Designing an antibody Fv against a SiaC family protein

The target was a SiaC family regulatory phosphoprotein domain-containing protein from Cytophagales.

Target sequence: MNSLYIDKETYTPFIHFNTTNNHFQISGESSSEDSNNFYNPVLTWLDNYLANDRRSIKFDIYISYYNTHSSQVVFQILDKMNSHAMKQHVSVDVNWHVGILDVDMKEDGEDFKEDFTALKFNILETQEA

Starting Fv, with each chain numbered sequentially: VH: DVQLQESGPSLVKPSQTLSLTCSVTGDSVTREYWSWIRKFPGNRLEYMGYVSNTGEAGYNPSLKSRISITRDTSKNQYYLDLNSVTTEDTATYYCANRAGDYWGQGTLVTVSA VL: DIVLTQSPATLSVTPGNSVSLSCRASQSVAKYLHWYQQKSHESPRLLIKYASKLLSGIPSRFSGSGSGTDFTLSINSVETEDFGMYFCQQSLFEILTFGGGTKLEIK

This is the structural model for those sequences.
């Protein structure tokens, strides 16, 4: 299955789901008013891929800001990852990257970690660039 | 203002390696994904592959094992090497950023004995 | 693999008339379909990104529509400078693909 690759735009993040090494990443801001249309192909791709993949996944998330609709989609993505880990009995390592001063994103990361207990969920703080 | 310019031979013999250089000015080769595309006689375009902002490459499966795309950050250039060419590799070769905003002028490469 | 099928292969038109060019994808590419123009002895020129976003400097007689698998490039009141090749290209996947092209020529 072809790797998913979506360039970053002003209100939508960069997405690269690499099927060769099962390294998935989302990077940037997710604030589009049309977030359903942006994420629908991502969710469809992910459902199709996980239906047939049996391998561990490394998932790096570098979201600097997201609106409410995008946060609900991130929840859905993480739920699919959690189910994959449980169903296939594999490790899914999620790295939630936050700026050291971003209290809100850190709290969201901690909430996701509590919600998705089958994931190896790591909250990684970085200095502001 | 970003500009791309292809350079290299216009004639290559069968079984040899086709080597092209793309010189980038107005932007750093480390800031984008940079591509090679070719146009065959008959106006068919083929995406050959890219080199990433971190120096990793991805290739069209139709060309795998024959193609290499590399870069030199100190010269702000990236390169195409296509091994074991045949007359079917005769085409106009373009360098471009992956987003498609900037293209070189193109260079015609003829593969002939 | 994604296949983009463009039709018609050749389109003959009298300047001043309007035309529509079709691009069909073998599977959904969502909005990630782009249109290029290539005139003789020139490099491809990006006209439209993301199915319908007209780039700066491109005449307003060009427009694009569609999503998923079916896309259309429209040219209202074709001018003599518009003759040449038109290609669609998808960017939803890591390796880009181009359609076979439509040649727009003077009738």
């Amino acid at each position: 299955m072809n790797s998913l690759y979506i360039d970053k735009e002003t209100y939508t993040p960069f997405i690269h789901f690499n099927t060769t090494n099962n390294h998935f990443q989302i990077s940037g801001e997710s604030s589009s008013e049309d977030s359903n249309n942006f994420y629908n192909p991502v969710l469809t791709w992910l459902d199709n891929y996980l239906a047939n993949d049996r391998r561990s996944i490394k998932f790096d998330i570098y979201i600097s800001y997201y609106n409410t609709h995008s946060s609900q989609v991130v929840f859905q993505i993480l739920d699919k990852m959690n189910s994959h880990a449980m169903k296939q009995h594999v490790s899914v390592d999620v790295n939630w990257h936050v700026g050291i001063l971003d209290v809100d994103m850190k709290e969201d990361g901690e909430d996701f970690k509590e919600d998705f207990t089958a994931l190896k969920f790591n909250i990684l703080e970085t200095q502001e660039a | 203002d970003v500009q791309l310019q292809e350079s290299g031979p216009s004639l290559v013999k069968p079984s040899q390696t086709l080597s092209l250089t793309c010189s980038v000015t107005g932007d750093s080769v480390t800031r984008e994904y940079w591509s090679w595309i070719r146009k065959f006689p008959g106006n068919r375009l083929e995406y050959m592959g890219y080199v990433s902002n971190t120096g990793e490459a991805g290739y069209n499966p139709s060309l795998k094992s024959r193609i290499s795309i590399t870069r030199d950050t100190s010269k702000n250039q990236y390169y195409l090497d296509l091994n074991s060419v045949t007359t079917e590799d005769t085409a106009t070769y373009y360098c471009a950023n992956r987003a498609g905003d900037y293209w070189g002028q193109g260079t015609l490469v003829t593969v002939s004995a | 693999d994604i296949v983009l099928t463009q039709s018609p292969a050749t389109l003959s038109v009298t300047p001043g008339n309007s035309v529509s060019l079709s691009c069909r994808a073998s599977q959904s590419v969502a909005k990630y379909l782009h249109w290029y123009q290539q005139k003789s002895h020139e490099s491809p020129r990006l006209l439209i990104k993301y199915a319908s976003k007209l780039l700066s400097g491109i005449p307003s007689r060009f427009s694009g529509s569609g999503s998923g698998t079916d896309f259309t490039l429209s040219i209202n009141s074709v001018e003599t400078e518009d003759f040449g090749m038109y290609f669609c290209q998808q960017s939803l996947f890591e390796i880009l693909t181009f359609g076979g092209g439509t040649k727009l020529e003077i009738k």

All structures and binding effects here were computed rather than measured, so they may be mistaken.

1. For light-chain Tyr50Ile, the predicted verdict was detrimental. This CDR-L2 tyrosine had rested against Glu9 in a target loop, and with isoleucine the complex could not be modelled with confidence. A broad ring with a polar tip probably suited that acidic neighbour better than a short, branched hydrocarbon. The starting design remained the baseline.

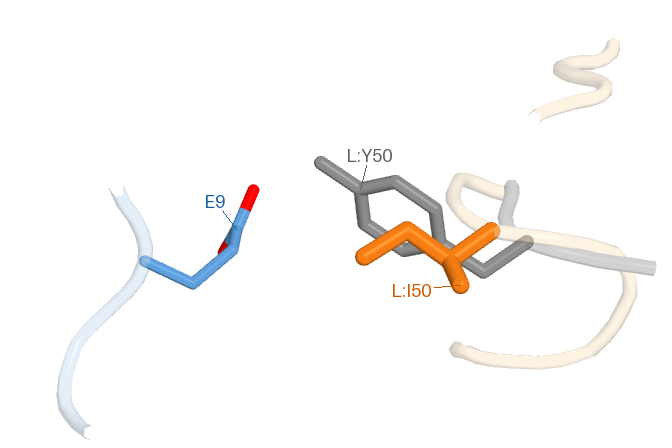
Light-chain Tyr50Ile beside target Glu9, with the old side chain in gray, the new one in orange and the target in blue. The close-ups each come from a single predicted structure, whose polar contacts are dashed; only those that persist from model to model count as bonds in the text.

2. Light-chain Ser91Ala pushed predicted binding upward. Both residues only grazed target Tyr5 from CDR-L3, but the mutant gained a hydrogen bond elsewhere, between heavy-chain Tyr33 and target His16. Removing the serine hydroxyl may have let the binding loops settle differently, though the local contacts did not explain the gain. Ala91 went into the baseline.

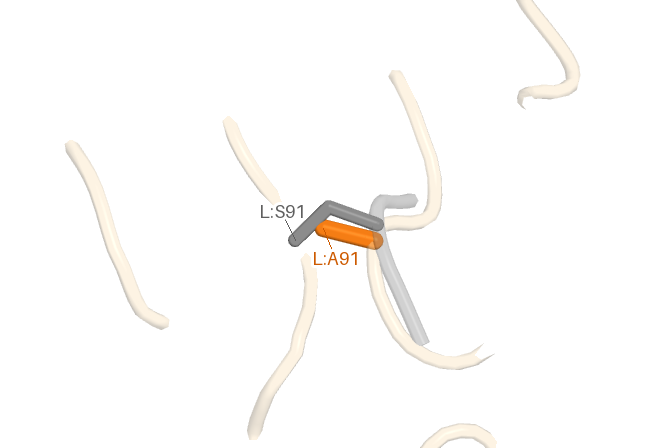
Light-chain Ser91Ala, with no target residue near enough to be drawn.

3. The light-chain Phe93Met mutant was expected to bind far more weakly than the baseline. The phenylalanine, in CDR-L3, had lain against Asn2 near the target's N-terminus, whereas methionine gave no reliable docking. Both are hydrophobic, so the loss suggested that the flat, rigid ring mattered more than greasiness alone. Phe93 stayed.

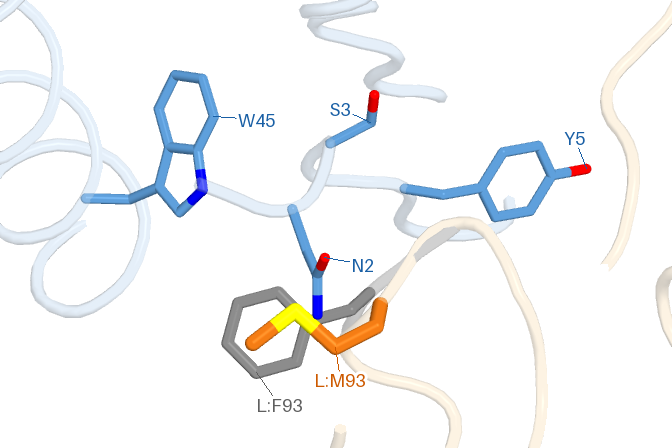
Light-chain Phe93Met among target Asn2, Ser3, Tyr5 and Trp45.

4. With heavy-chain Glu56Ile, modelled binding was diminished. The CDR-H2 glutamate had only brushed target Asn21, and the mutant's placement on the target was uncertain. So faint a contact hardly accounted for the drop, although a hydrophobic group may have been unwelcome at this polar margin. The swap was dropped.

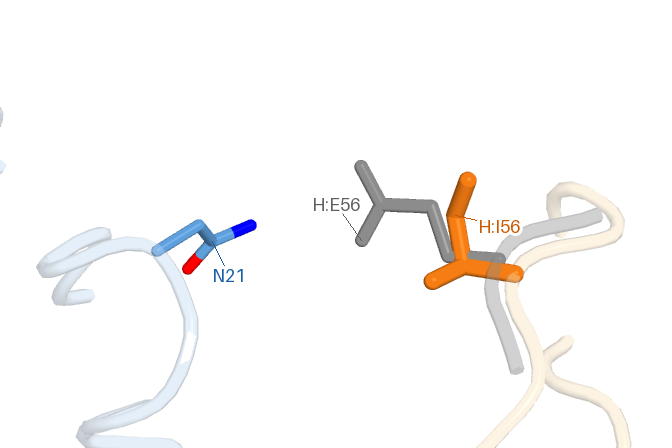
Heavy-chain Glu56Ile near target Asn21.

5. Light-chain Ala91Phe brought a large decrease in predicted binding. Alanine had just reached target Tyr5, and phenylalanine left no trustworthy model of the complex. Since serine had been workable and alanine better, this CDR-L3 position probably had room for only a small side chain. The baseline kept Ala91.

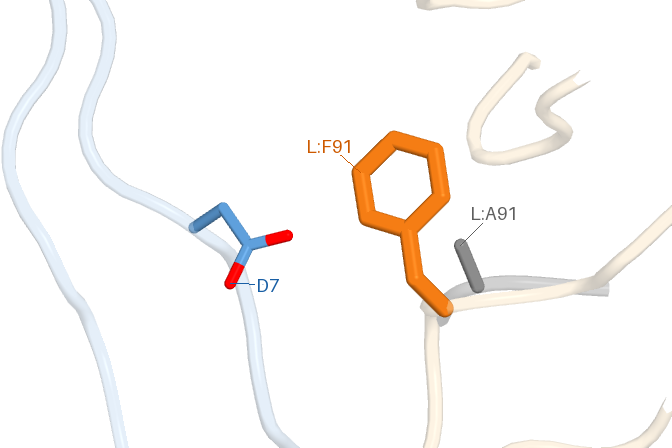
Light-chain Ala91Phe with target Asp7.

6. After light-chain Phe93Tyr, computed affinity was about the same. Tyrosine sat against target Asn2 just as phenylalanine had, and its hydroxyl added no hydrogen bond to the target. Set beside the methionine result, this pointed to the aromatic ring as the useful feature. With nothing gained, the baseline was unchanged.

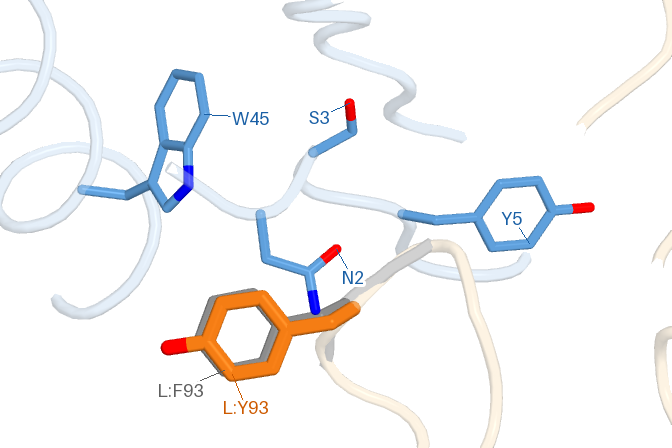
Light-chain Phe93Tyr alongside target Asn2, Ser3, Tyr5 and Trp45.

7. Light-chain Leu92Tyr was predicted to be strongly detrimental. This CDR-L3 leucine had nestled against Leu4 and Ile6 of a target strand while its backbone hydrogen-bonded to the backbone of Tyr5 between them. No dependable binding mode emerged with tyrosine. The longer ring likely fitted that hydrophobic patch poorly and may have held the two backbones apart, so Leu92 was retained.

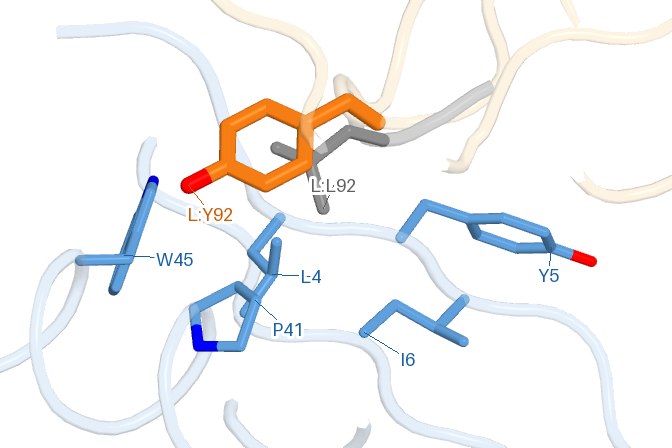
Light-chain Leu92Tyr facing target Leu4, Tyr5, Ile6, Pro41 and Trp45.

8. Light-chain Leu92Val sent modelled binding sharply downward. Where leucine had covered target Leu4 and Ile6 and paired with the Tyr5 backbone, valine yielded no convincing complex. It is a carbon shorter and branches next to the backbone, so it probably could not fill the same space. With both a larger and a smaller residue faring badly, the site appeared to need leucine's particular shape, and leucine stayed.

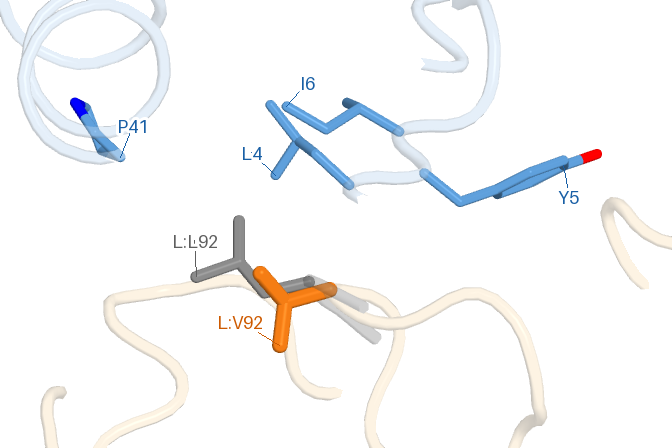
Light-chain Leu92Val facing target Leu4, Tyr5, Ile6 and Pro41.

9. The heavy-chain Arg98Tyr mutant looked set to bind much more weakly than the baseline. The CDR-H3 arginine had leaned on target Tyr5, and in the starting design it had also formed a salt bridge with Asp7. The mutant could not be docked reliably. Tyrosine offered a flat surface, but it lacked the positive charge and flexible reach that presumably suited an aromatic ring with an acid nearby. Arg98 was kept.

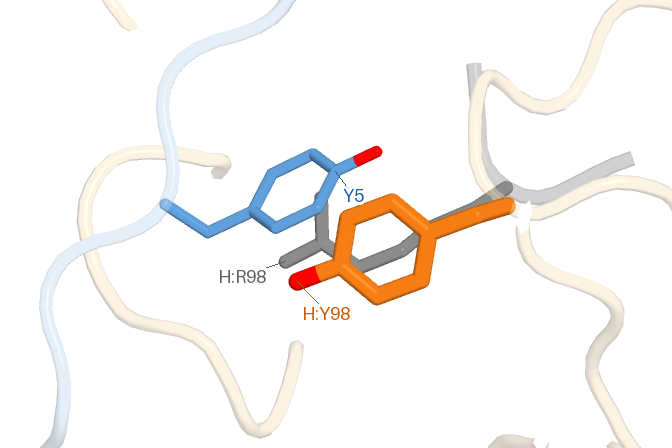
Heavy-chain Arg98Tyr next to target Tyr5.

10. With light-chain Tyr32Phe, predicted binding was enhanced. The CDR-L1 tyrosine had contacted target Ile6, and phenylalanine held that contact while also meeting Phe38 on a helix. Shedding the hydroxyl plausibly let the ring sit more comfortably between these two nonpolar side chains. Phe32 joined Ala91 in the baseline.

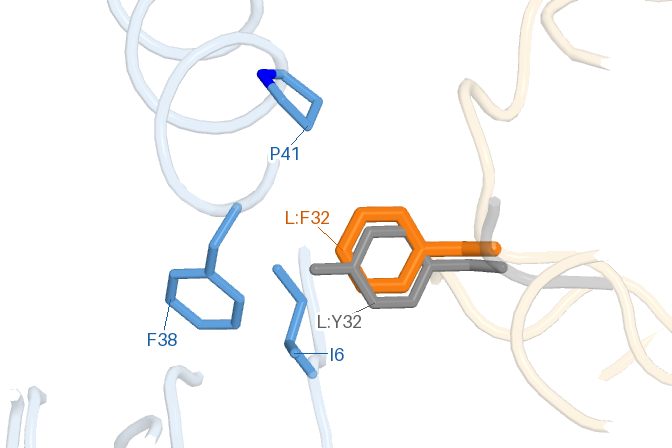
Light-chain Tyr32Phe with target Ile6, Phe38 and Pro41.

11. Light-chain Glu94Thr made no real change to computed binding. The CDR-L3 glutamate had lain against target Ser3, with a backbone-to-backbone hydrogen bond and a second hydrogen bond to that residue. Threonine preserved the backbone pairing and stayed close to Ser3, also touching Tyr5 and hydrogen-bonding to His16, while heavy-chain Tyr33 leaned on His16 too. The extra contacts brought no net benefit, which suggested that the shared backbone pairing counted for more than the side chain. Glu94 remained.

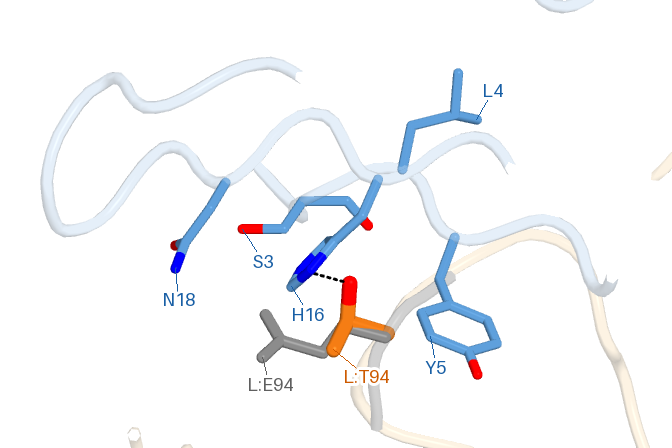
Light-chain Glu94Thr among target Ser3, Leu4, Tyr5, His16 and Asn18.

12. With light-chain Phe93Arg, predicted affinity worsened greatly. The ring's contact with target Asn2 gave way to a complex that could not be placed with any certainty. Arginine, like methionine, is long and flexible, and it added a charge as well. This strengthened the inference that the position wanted an aromatic ring, and the swap was discarded.

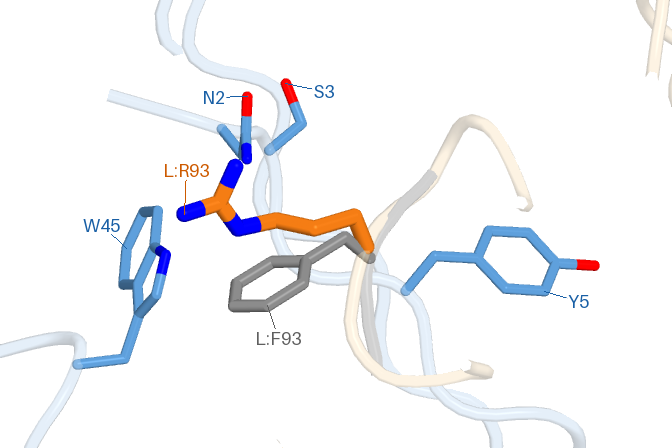
Light-chain Phe93Arg, laid onto the baseline's pose, with target Asn2, Ser3, Tyr5 and Trp45.

13. Light-chain Lys31Thr came out as beneficial in the prediction. This CDR-L1 lysine had formed a salt bridge with target Glu9 in the starting design, but it had no persistent target contact in the current baseline, and neither did threonine. The contacts therefore left the gain unexplained, though a shorter side chain might have steadied the loop that carried Phe32. Thr31 was carried forward.

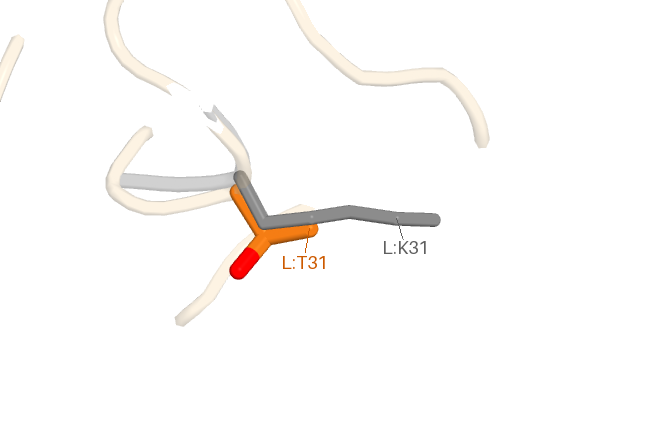
Light-chain Lys31Thr, with no target residue close enough to appear.

14. Heavy-chain Tyr33Pro drove predicted binding steeply upward. The CDR-H1 tyrosine had pressed against target Tyr5, Phe14 and His16 and hydrogen-bonded to His16, whereas proline merely skimmed Tyr5 and Asp7. Its neighbours gained, however: heavy-chain Tyr50 and light-chain Glu94 closed onto Tyr5, and heavy-chain Arg98 recovered its salt bridge with Asp7. The bulky tyrosine had perhaps been obstructing a better overall fit despite its own contacts, and proline may also have stiffened the loop. Pro33 entered the baseline.

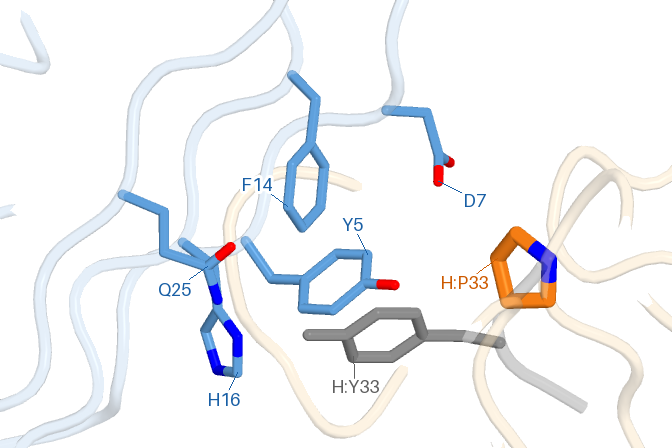
Heavy-chain Tyr33Pro with target Tyr5, Asp7, Phe14, His16 and Gln25.

15. The light-chain Gln27Glu mutant was expected to bind on par with the baseline. The CDR-L1 glutamine had made only a glancing contact with target Asn2, and glutamate made no lasting one. The position seemed too peripheral for either that contact or the added charge to matter. Gln27 was left in place.

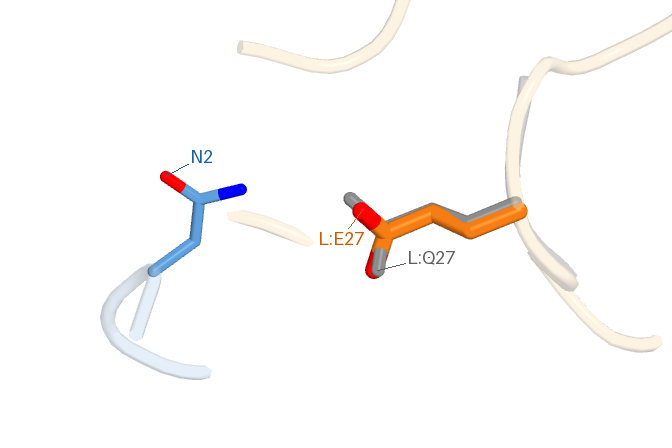
Light-chain Gln27Glu near target Asn2.

16. With heavy-chain Arg98Leu, modelled binding was severely diminished. In this baseline, arginine both lay against target Tyr5 and formed the salt bridge with Asp7, while leucine produced no credible bound arrangement. Neither an aromatic nor an aliphatic replacement had served, so the long, positively charged side chain was probably what this spot required. Arg98 stayed.

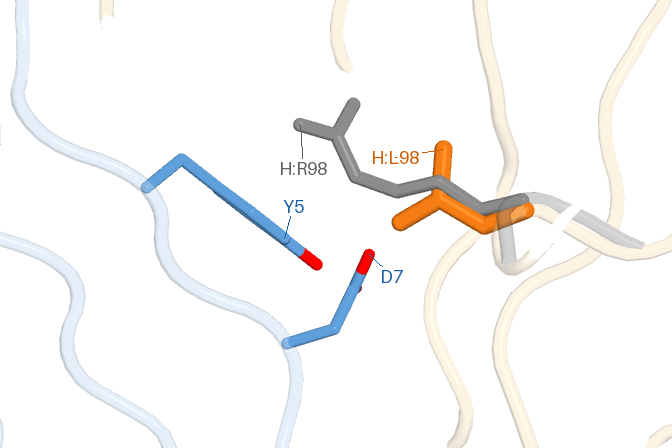
Heavy-chain Arg98Leu, laid onto the baseline's pose, with target Tyr5 and Asp7.

17. Light-chain Phe93Tyr, repeated on the updated baseline, left predicted binding essentially unchanged. Phenylalanine by now touched target Leu4 as well as Asn2, and tyrosine reproduced both contacts. Once again the ring seemed to do the work, with the hydroxyl neither helping nor hurting. The baseline kept Phe93.

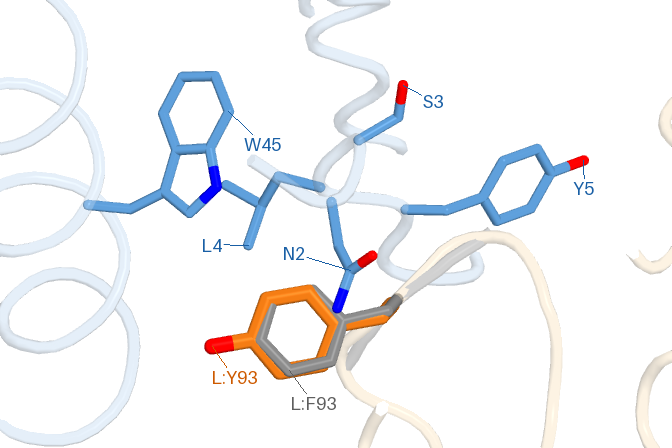
Light-chain Phe93Tyr with target Asn2, Ser3, Leu4, Tyr5 and Trp45.

The best design overall was mutant 14, which carried light-chain Lys31Thr + Tyr32Phe + Ser91Ala and heavy-chain Tyr33Pro. It was predicted to bind far better than the starting Fv, and its interface was modelled with confidence.

Final sequences: VH: DVQLQESGPSLVKPSQTLSLTCSVTGDSVTREPWSWIRKFPGNRLEYMGYVSNTGEAGYNPSLKSRISITRDTSKNQYYLDLNSVTTEDTATYYCANRAGDYWGQGTLVTVSA VL: DIVLTQSPATLSVTPGNSVSLSCRASQSVATFLHWYQQKSHESPRLLIKYASKLLSGIPSRFSGSGSGTDFTLSINSVETEDFGMYFCQQALFEILTFGGGTKLEIK

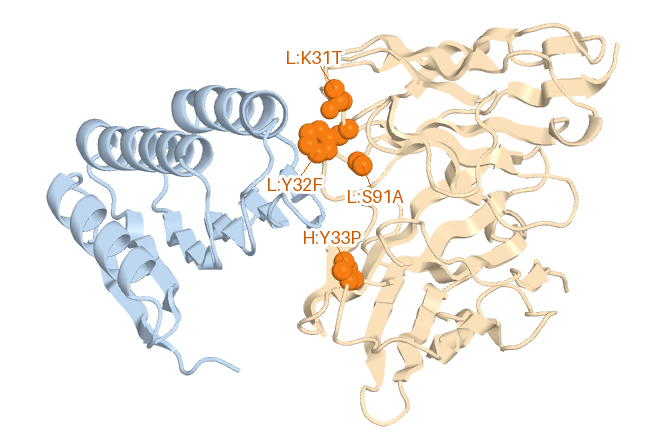
The whole final complex, with the target in pale blue, the binder in pale orange and the side chains that differ from the start as orange spheres.

For this target, the predictions favored a binder that gripped the stretch from Asn2 to Glu9. CDR-L3 ran along it, with the backbones of light-chain Leu92 and Glu94 hydrogen-bonded to target Tyr5 and Ser3. Light-chain position 92 called for leucine against target Leu4 and Ile6, and position 93 for phenylalanine or tyrosine against Asn2 and Leu4, while position 94 accepted glutamate or threonine. In CDR-L1, light-chain Phe32 did better than tyrosine between target Ile6 and Phe38, and light-chain Ala30 rested on target Pro41.

The target's acidic residues were met by charged and polar partners. Heavy-chain Arg98 paired with target Asp7 and shared the Tyr5 ring with heavy-chain Tyr50 and light-chain Glu94. At target Glu9, light-chain Tyr50 supplied its ring and a hydrogen bond, and light-chain framework Lys49 added a salt bridge. Compact residues were favored at heavy-chain 33 (proline) and light-chain 91 (alanine), and also at light-chain 31 (threonine), for less clear reasons.

The predictions argued against bulk at light-chain 91, a larger or smaller residue at light-chain 92, flexible non-aromatic side chains at light-chain 93, and loss of the arginine at heavy-chain 98. They also disfavored isoleucine in place of light-chain Tyr50 or heavy-chain Glu56. Adding contacts at a single position was no guarantee of progress, since the largest predicted gain came when one residue gave up contacts and its neighbours engaged target Tyr5 and Asp7 more closely.